The starting design was an 89-residue minibinder that laid its helices and two strands against a helical patch on an XRE family transcriptional regulator from Peptoniphilus.

Target sequence: MGRDARSAKNNIYYKARIEASGYNEKLKSRESAAEMLGVHASTLADYELGIVKCPQPDKVVLMADLYNAPELLNRYCTDECPIGCSCVAPMKVETLDRVTIKTLSAIKSLDEVKNELLDITSDGDVDDSEHERFIDVMDTLEQIVVAAGELRLWFKKNRGRR

Starting binder: GSEEERERRRRMIRELKDAMRKIAKKYDLPPEQVEQFEKMLDKAANVEGDDGKFKFQDGDDDFYFPSVDEFLRLARIFLIILEIILSAQ

Predicted structure:
């Protein structure tokens, strides 16, 4: 059973390296990439084959920088880090049109959230019937945070290409 | 809506496309993403719904706006902010 491409195809570190290899030839070779990261080639292979669960965070930061893959940090937090899995929302690199729509929707939603919060607290009480409204407000705020994060990812990806 | 409203909407969309093309040229933005942004504006131009209200469907998510005019006004603000952020680089 080899450490071949079948296992590595869906691995986030492998996919990030292969995508980056399209503009940096040295990243086509795992051995060359490992040298640039300051790790043994077998260590990088273990990351890419999923043998190492939750690699050290400093190594993930180095990979994100080398591969120009800022989204890798978010994927590490949501998929591998026990702390991040419980408190970090998934985000992805979106295209400009999708980032625009999500950002505009978030801006519109913020005014709605403000008005809803003022309405819920207008009599100084929050009863059981208003509890669901408050939960809906919190869900909307979560989506606003995700939209802002995805705008930041878009910006980082486009800055890195320059 | 009235012919005057439709013409005003078309002018707003031309202005937004021109603004995006200027930003894209100045900051070397990906041409395929600029094209997708312009297609998004064209979808807004073709809304004939009640009261001008419309939504964008994006995969499993829906994004609602009270009117096409409000969406286009927000898009103009977004482009101003986008250029400011890009110029700070």
């Amino acid at each position: 059973m080899g450490r071949d491409a079948r296992s590595a195809k869906n691995n986030i570190y492998y996919k990030a390296r292969i995508e980056a290899s399209g503009y940096n030839e040295k990243l086509k070779s795992r051995e060359s990439a490992a040298e640039m990261l300051g790790v043994h080639a077998s260590t990088l292979a273990d990351y890419e084959l999923g043998i190492v669960k939750c690699p050290q965070p400093d190594k993930v930061v180095l990979m994100a920088d080398l591969y120009n893959a800022p989204e890798l940090l978010n994927r590490y937090c949501t998929d591998e880090c026990p702390i991040g899995c419980s408190c970090v929302a998934p985000m992805k690199v979106e295209t400009l049109d999708r980032v625009t729509i999500k950002t505009l929707s978030a801006i519109k939603s913020l005014d709605e959230v403000k008005n809803e919060l003022l309405d819920i607290t207008s009599d100084g009480d929050v009863d059981d019937s208003e509890h669901e409204r408050f939960i809906d407000v919190m869900d909307t705020l979560e989506q606003i945070v995700v939209a802002a994060g995805e705008l930041r990812l878009w910006f980082k990806k486009n800055r890195g290409r320059r | 809506g009235s012919e005057e409203e439709r013409e005003r909407r078309r002018r707003m969309i031309r202005e937004l496309k021109d603004a995006m093309r200027k930003i894209a040229k100045k900051y070397d933005l990906p041409p395929e993403q600029v094209e997708q942004f312009e297609k998004m504006l064209d979808k807004a131009a073709n809304v004939e719904g009640d009261d001008g209200k419309f939504k964008f469907q994006d995969g499993d998510d829906d994004f609602y706006f009270p009117s096409v005019d409000e969406f286009l006004r927000l898009a103009r603000i977004f482009l101003i902010i986008l250029e400011i952020i890009l110029s700070a680089q």

Below, residues numbered up to 89 are the binder's, and higher numbers are the target's. Binder phenylalanines covered a greasy stretch formed by Leu96, Thr100, Ile101 and Leu104, while the end of the third helix rested on Trp154 and Phe155. The target's charged Asp97, Arg98 and Lys108 lay alongside.

All structures and shifts in binding here came from computation, not experiment. Each candidate was built from and compared with the baseline, the best design up to that point.

The first candidate put isoleucine in place of Phe56, a first-strand residue touching the target's Ile101. Computed binding held steady, and the baseline stayed. Isoleucine reached the same partner, suggesting that this contact did not require a ring.

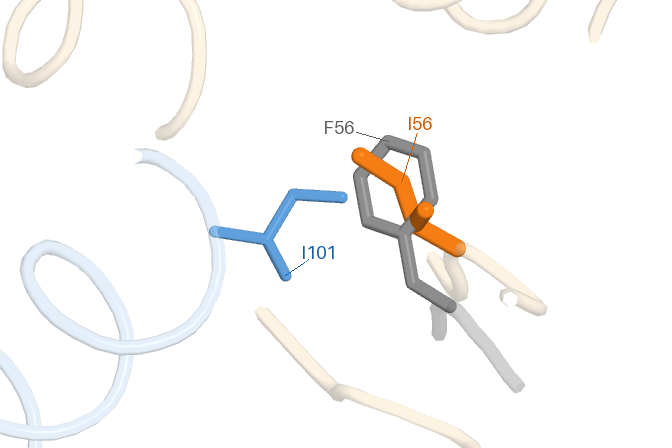
Isoleucine in place of Phe56 near Ile101, with the old side chain gray, the new one orange and the target's residues blue. Only one of the repeated predictions is pictured each time, with dashes for its possible hydrogen bonds; only those that persist from model to model count as bonds in the text.

Next came tyrosine in place of Ile85, which met Phe155 from the third helix. This was expected to make little difference and was not kept. Tyrosine still met Phe155, as Leu82 now did, but the added bulk apparently offered nothing extra.

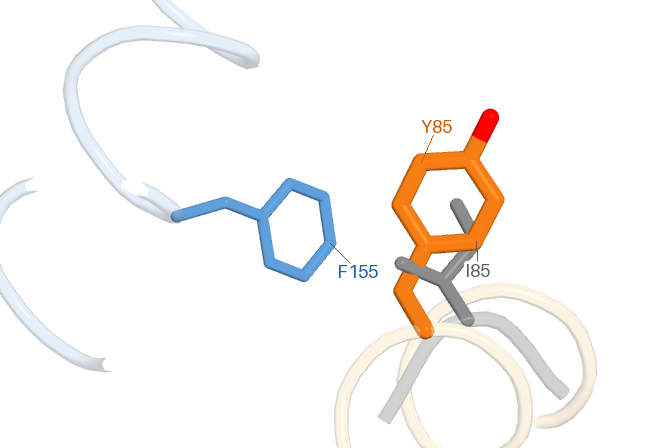
Tyrosine in place of Ile85, beside the target's Phe155.

Arginine in place of Gln36, on the second helix against Asp97, was paired with valine in place of Asp58, a strand residue salt-bridged to Arg98. The pair was predicted to boost binding and became the baseline. Arg36 formed a salt bridge with Asp97, despite sitting near the positive Arg98, and Val58 nestled against Arg98 and Ile101. Either the new charge pair or the added nonpolar contact could have been responsible.

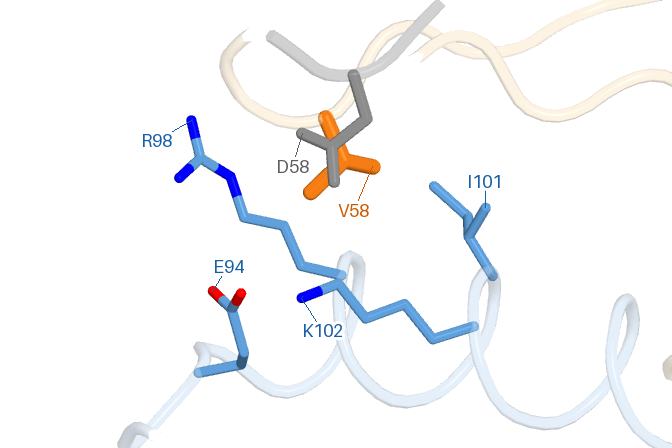
Valine in place of Asp58, with the target's Glu94, Arg98, Ile101 and Lys102.

Another candidate had alanine in place of Val58, which touched Arg98 and Ile101, and leucine in place of Phe63, which spanned Ile101, Lys102 and Ser105 from the second strand. Computed binding went down sharply. Leucine kept the ring's partners, but alanine reached only Lys102. Shrinking both side chains probably left Ile101 less well covered.

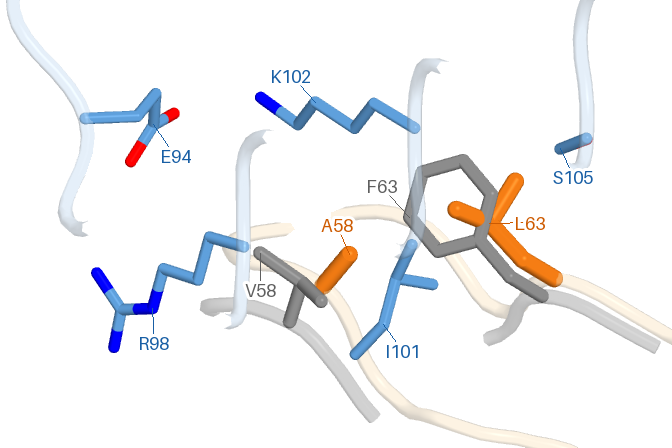
Leucine in place of Phe63 and alanine in place of Val58, around the target's Arg98, Ile101, Lys102 and Ser105.

On the third helix, methionine went in place of Leu74 and serine in place of Phe78. Both originals touched Leu104, and the ring also reached Thr100, Thr103 and Leu151. These mutations were expected to hurt binding badly. Methionine extended to Ile107 and Lys108, but serine only grazed Thr100 and Leu104, likely leaving a hollow in the interface.

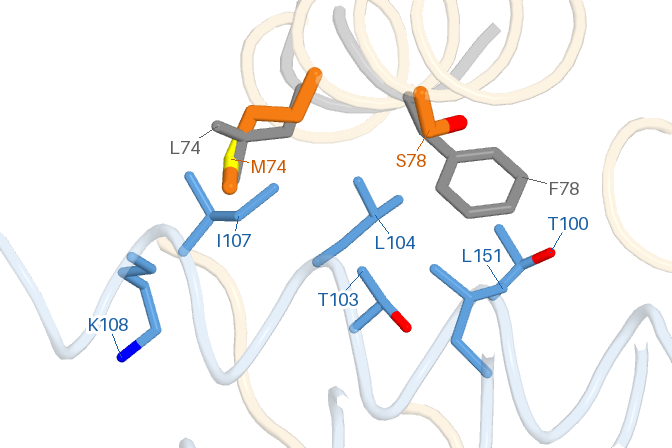
Serine in place of Phe78 and methionine in place of Leu74, facing the target's Thr100, Leu104, Ile107 and Leu151.

Leucine in place of Phe37, on the second helix over Leu96 and Thr100, came with tryptophan in place of Phe71, on the third against Leu104. Computed binding went down. Both replacements kept those partners, though Met20 lost Leu96. The altered shapes may have fitted less snugly.

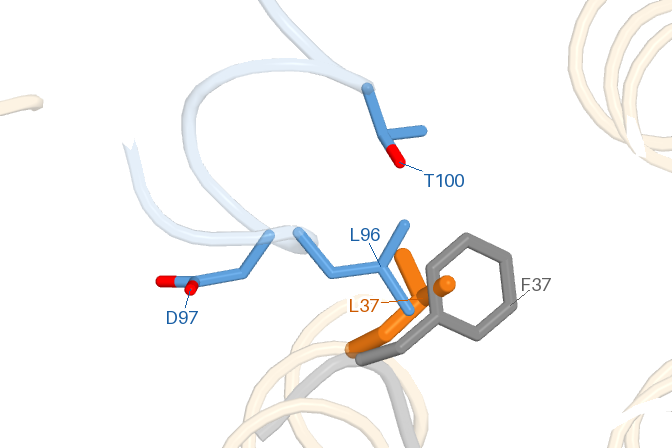
Leucine in place of Phe37, near the target's Leu96, Asp97 and Thr100.

Then came phenylalanine in place of Leu86, which lay against Phe155 and Arg159 late in the third helix and made a backbone hydrogen bond to the latter. The mutation was predicted to boost binding and joined the baseline. The ring settled against Trp154 and Phe155, plausibly suiting that aromatic surface better. The binder's Asp28 and Pro30 also picked up Arg161.

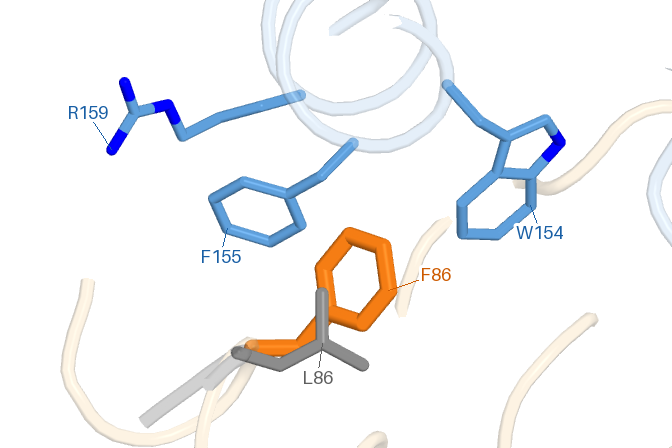
Phenylalanine in place of Leu86, with the target's Trp154, Phe155 and Arg159.

The next candidate carried glutamine in place of Arg36, the salt-bridge partner of Asp97, and glutamate in place of Leu82, which brushed Leu96 and Trp154 from the third helix. It was predicted to diminish binding greatly. The bridge vanished, and glutamate pressed against Trp154 and Phe155. Losing a charge pair and putting an acid on greasy rings could both have been costly.

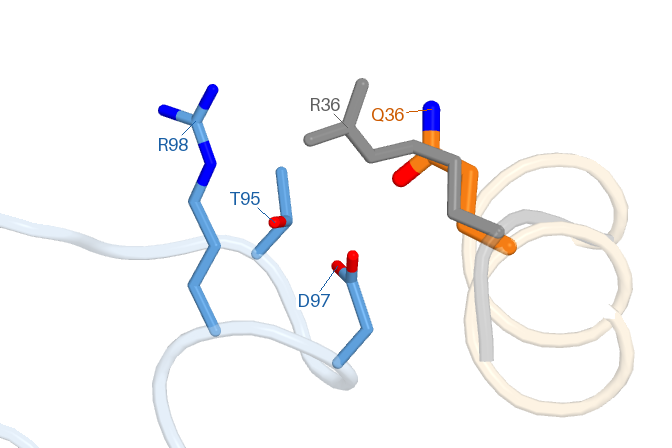
Glutamine in place of Arg36, near the target's Thr95, Asp97 and Arg98.

Glutamate in place of Val58, which rested on Arg98 and Ile101, accompanied tyrosine in place of Phe71, a neighbor of Leu104. Together they were expected to hurt binding. Glutamate made a backbone hydrogen bond with Arg98 but left Ile101 and approached Asp97, which may have repelled it. Tyrosine added contact with Ile101, though its hydroxyl might have been unwelcome there.

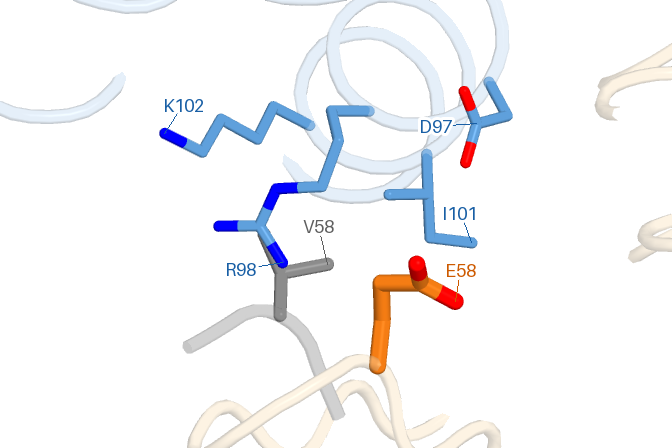
Glutamate in place of Val58, among the target's Asp97, Arg98, Ile101 and Lys102.

Tyrosine went in place of Phe56, beside Ile101, and alanine in place of Gly59, a loop residue skimming Arg98. Computed binding fell. Both positions kept their contacts, offering little explanation, although Val58 slipped off Ile101. Perhaps the loop needed glycine's flexibility.

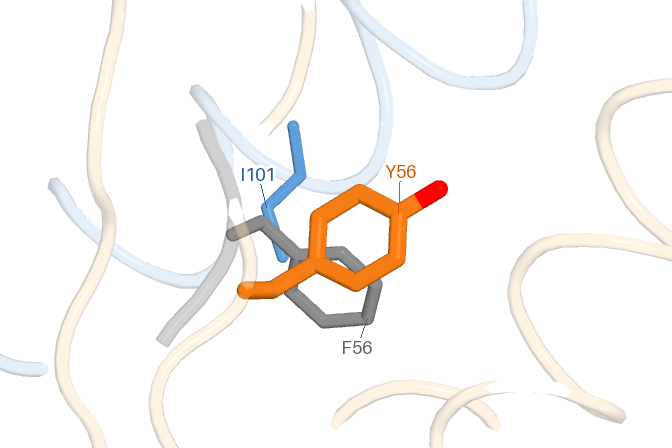
Tyrosine in place of Phe56, beside the target's Ile101.

Aspartate in place of Val58, over Arg98 and Ile101, was combined with phenylalanine in place of Leu82, only lightly touching Leu96 and Trp154. The combination was predicted to diminish binding. Aspartate regained its salt bridge with Arg98, and the ring engaged Leu96, Trp154 and Phe155. Those gains may have been outweighed by losses, including position 58's hold on Ile101.

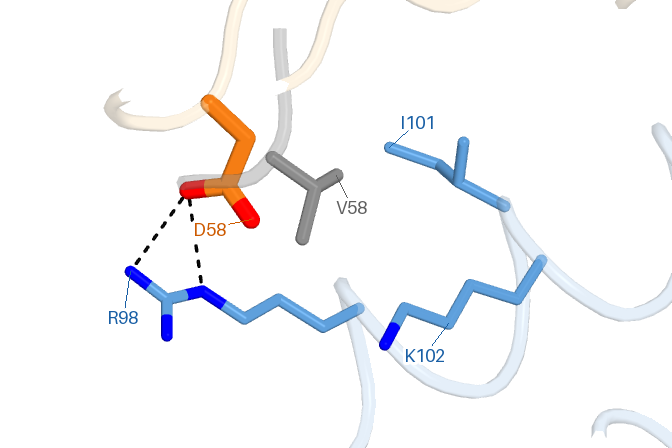
Aspartate in place of Val58, with the target's Arg98, Ile101 and Lys102.

Histidine was tried in place of Phe37, which in this baseline covered Leu96, Asp97 and Thr100. Computed binding was essentially unchanged, and phenylalanine stayed. Histidine met the same residues, so a more polar flat ring seemed an adequate substitute.

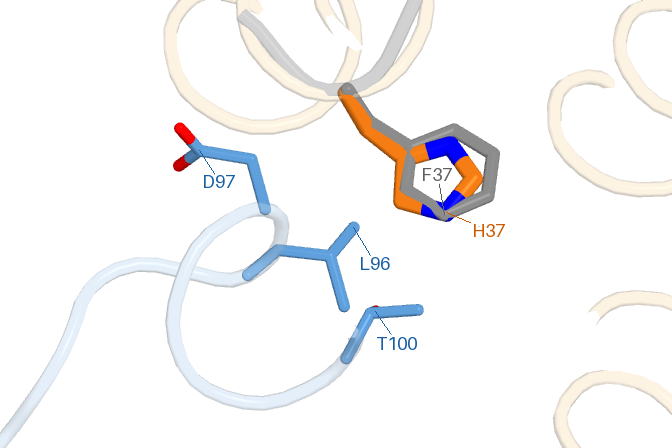
Histidine in place of Phe37, facing the target's Leu96, Asp97 and Thr100.

Valine in place of Pro30, a loop contact for Arg161, came with alanine in place of Leu82, at the fringe of Leu96 and Trp154. This was expected to hurt binding. Valine scarcely reached Asn158, alanine met Phe155, and the loop's Arg161 contacts disappeared. Proline's stiffness or leucine's bulk may have supported the binder's shape.

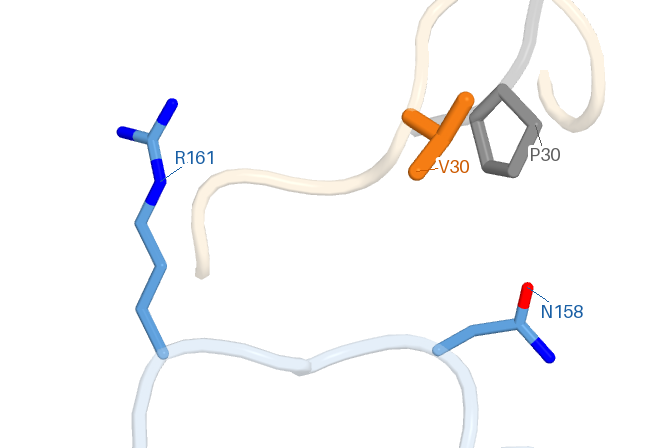
Valine in place of Pro30, near the target's Asn158 and Arg161.

Another pairing put asparagine in place of Arg36, bridged to Asp97, and valine in place of Phe65, which lay across Leu104 and Ser105 from the second strand. Computed binding went down steeply. The complex could not be modelled reliably, so the new contacts were unknown. Removing both a salt bridge and a broad hydrophobic ring was a plausible cause.

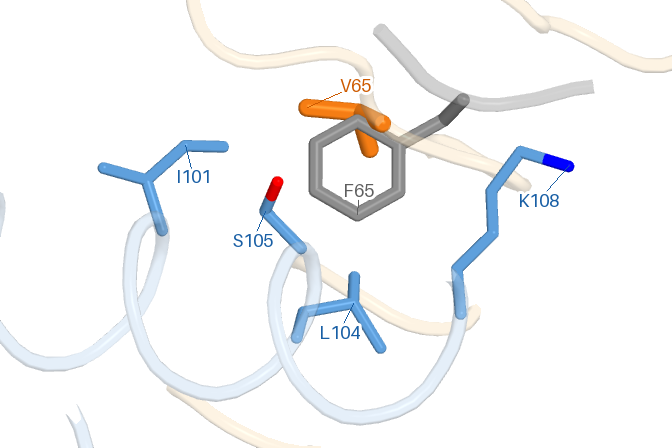
Valine in place of Phe65, with the target's Ile101, Leu104, Ser105 and Lys108.

Tryptophan in place of Asp28, a loop residue with a backbone hydrogen bond to Arg161, was joined by valine in place of Leu74, against Leu104. The candidate was predicted to diminish binding. Tryptophan merely brushed Arg161 and Arg162, while valine retained Leu104. An exposed ring or valine's poorer fit in helices might have been to blame.

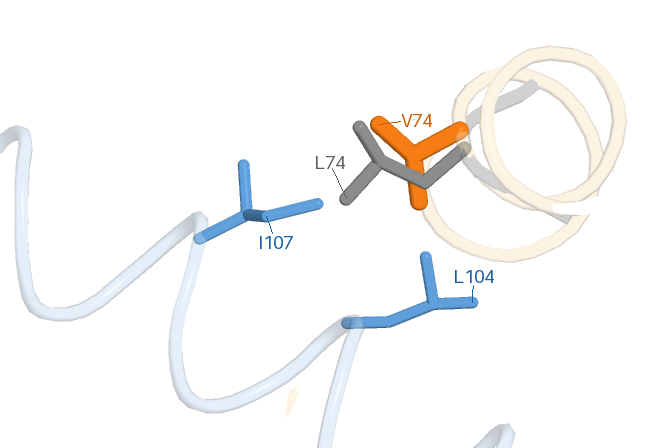
Valine in place of Leu74, beside the target's Leu104 and Ile107.

Tyrosine in place of Phe56, next to Ile101, returned with leucine in place of Phe78, which covered Thr100, Thr103, Leu104 and Leu151. Computed binding stayed level, and neither was kept. Tyrosine added a hydrogen bond to Asp97, while leucine held only the threonines. Leucine perhaps filled enough of the space that serine had left empty, or the new bond offset a loss.

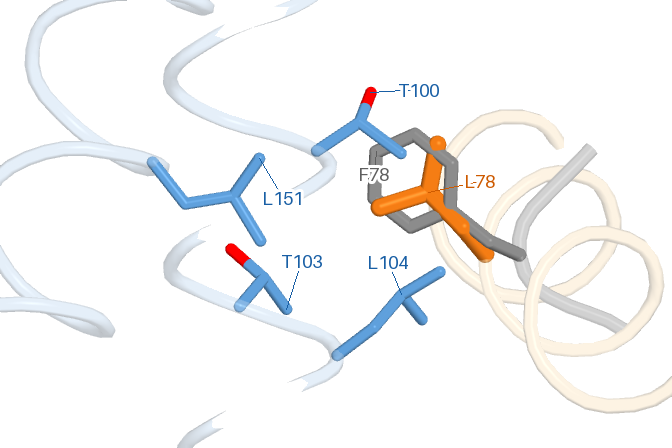
Leucine in place of Phe78, facing the target's Thr100, Thr103, Leu104 and Leu151.

Glutamate then went in place of Tyr64, a second-strand residue with a backbone hydrogen bond to Lys108. It was expected neither to help nor to hurt, so the baseline stood. Glutamate hardly reached the lysine, suggesting that it was poorly placed for a salt bridge.

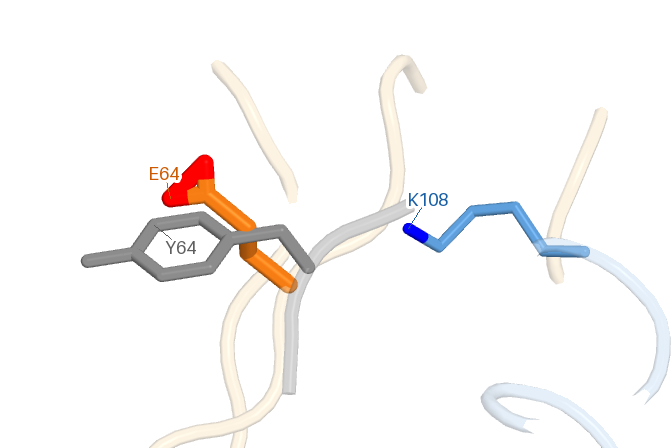
Glutamate in place of Tyr64, near the target's Lys108.

Leucine in place of Met40, on the second helix against Asp97 and Ile101, came with aspartate in place of Pro66, a loop residue leaning on Lys108. Computed binding went up, and both mutations were kept. Leucine added Thr100 to methionine's partners, and aspartate formed a salt bridge with Lys108. Nearby, Glu70 reached Lys108 and Leu74 reached Ile107. Closer packing and charge pairing may both have contributed.

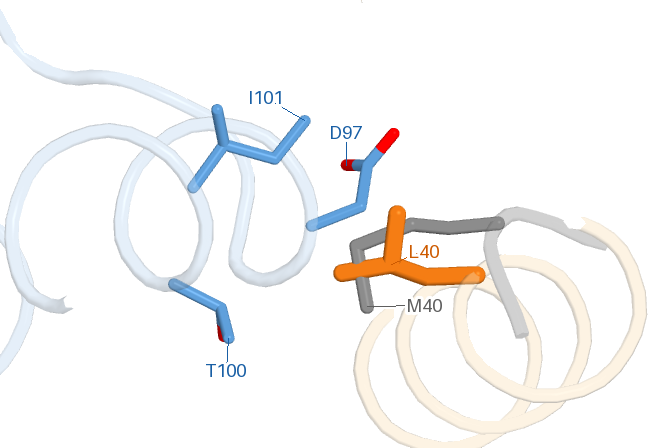
Leucine in place of Met40, with the target's Asp97, Thr100 and Ile101.

That candidate was the best overall, carrying Arg36, Leu40, Val58, Asp66 and Phe86. Its interface was modelled with confidence, and its predicted binding was far better than the starting design's.

Final binder: GSEEERERRRRMIRELKDAMRKIAKKYDLPPEQVERFEKLLDKAANVEGDDGKFKFQVGDDDFYFDSVDEFLRLARIFLIILEIIFSAQ

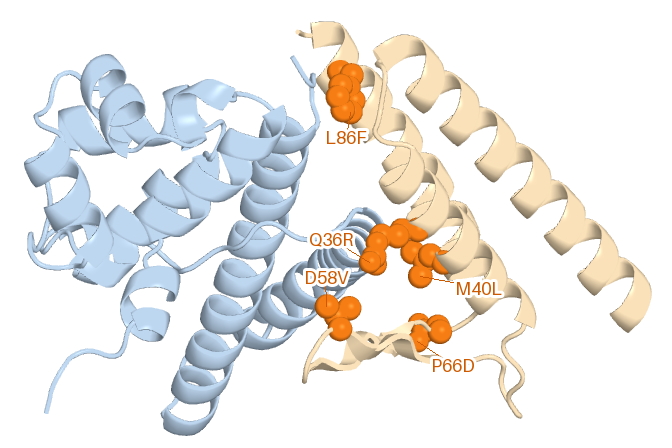
The whole final complex, with the target pale blue, the binder pale orange and side chains that differ from the start as orange spheres.

For this target, the predictions favored broad hydrophobic cover from Leu96 to Leu104, supplied by the binder's Phe37, Leu40, Val58, Phe63, Phe65, Phe71, Leu74 and Phe78. They also favored phenylalanine at 86 against Trp154 and Phe155, the only gain traced to a single mutation. At the edges, the preferred designs set Arg36 against Asp97 and Asp66 against Lys108, though each arrived with a second mutation. There was room for histidine at 37, isoleucine at 56, glutamate at 64 and tyrosine at 85.

The things to avoid all came from paired mutations, so individual blame remained uncertain. The predictions disfavored candidates that shrank Phe63 or Phe65, cut Phe78 down to serine, enlarged Phe71, traded Val58 for alanine or an acid, or replaced Arg36, Leu74 or Leu82. Overall, they favored keeping the greasy center filled and placing opposite charges within easy reach of the target's charged rim.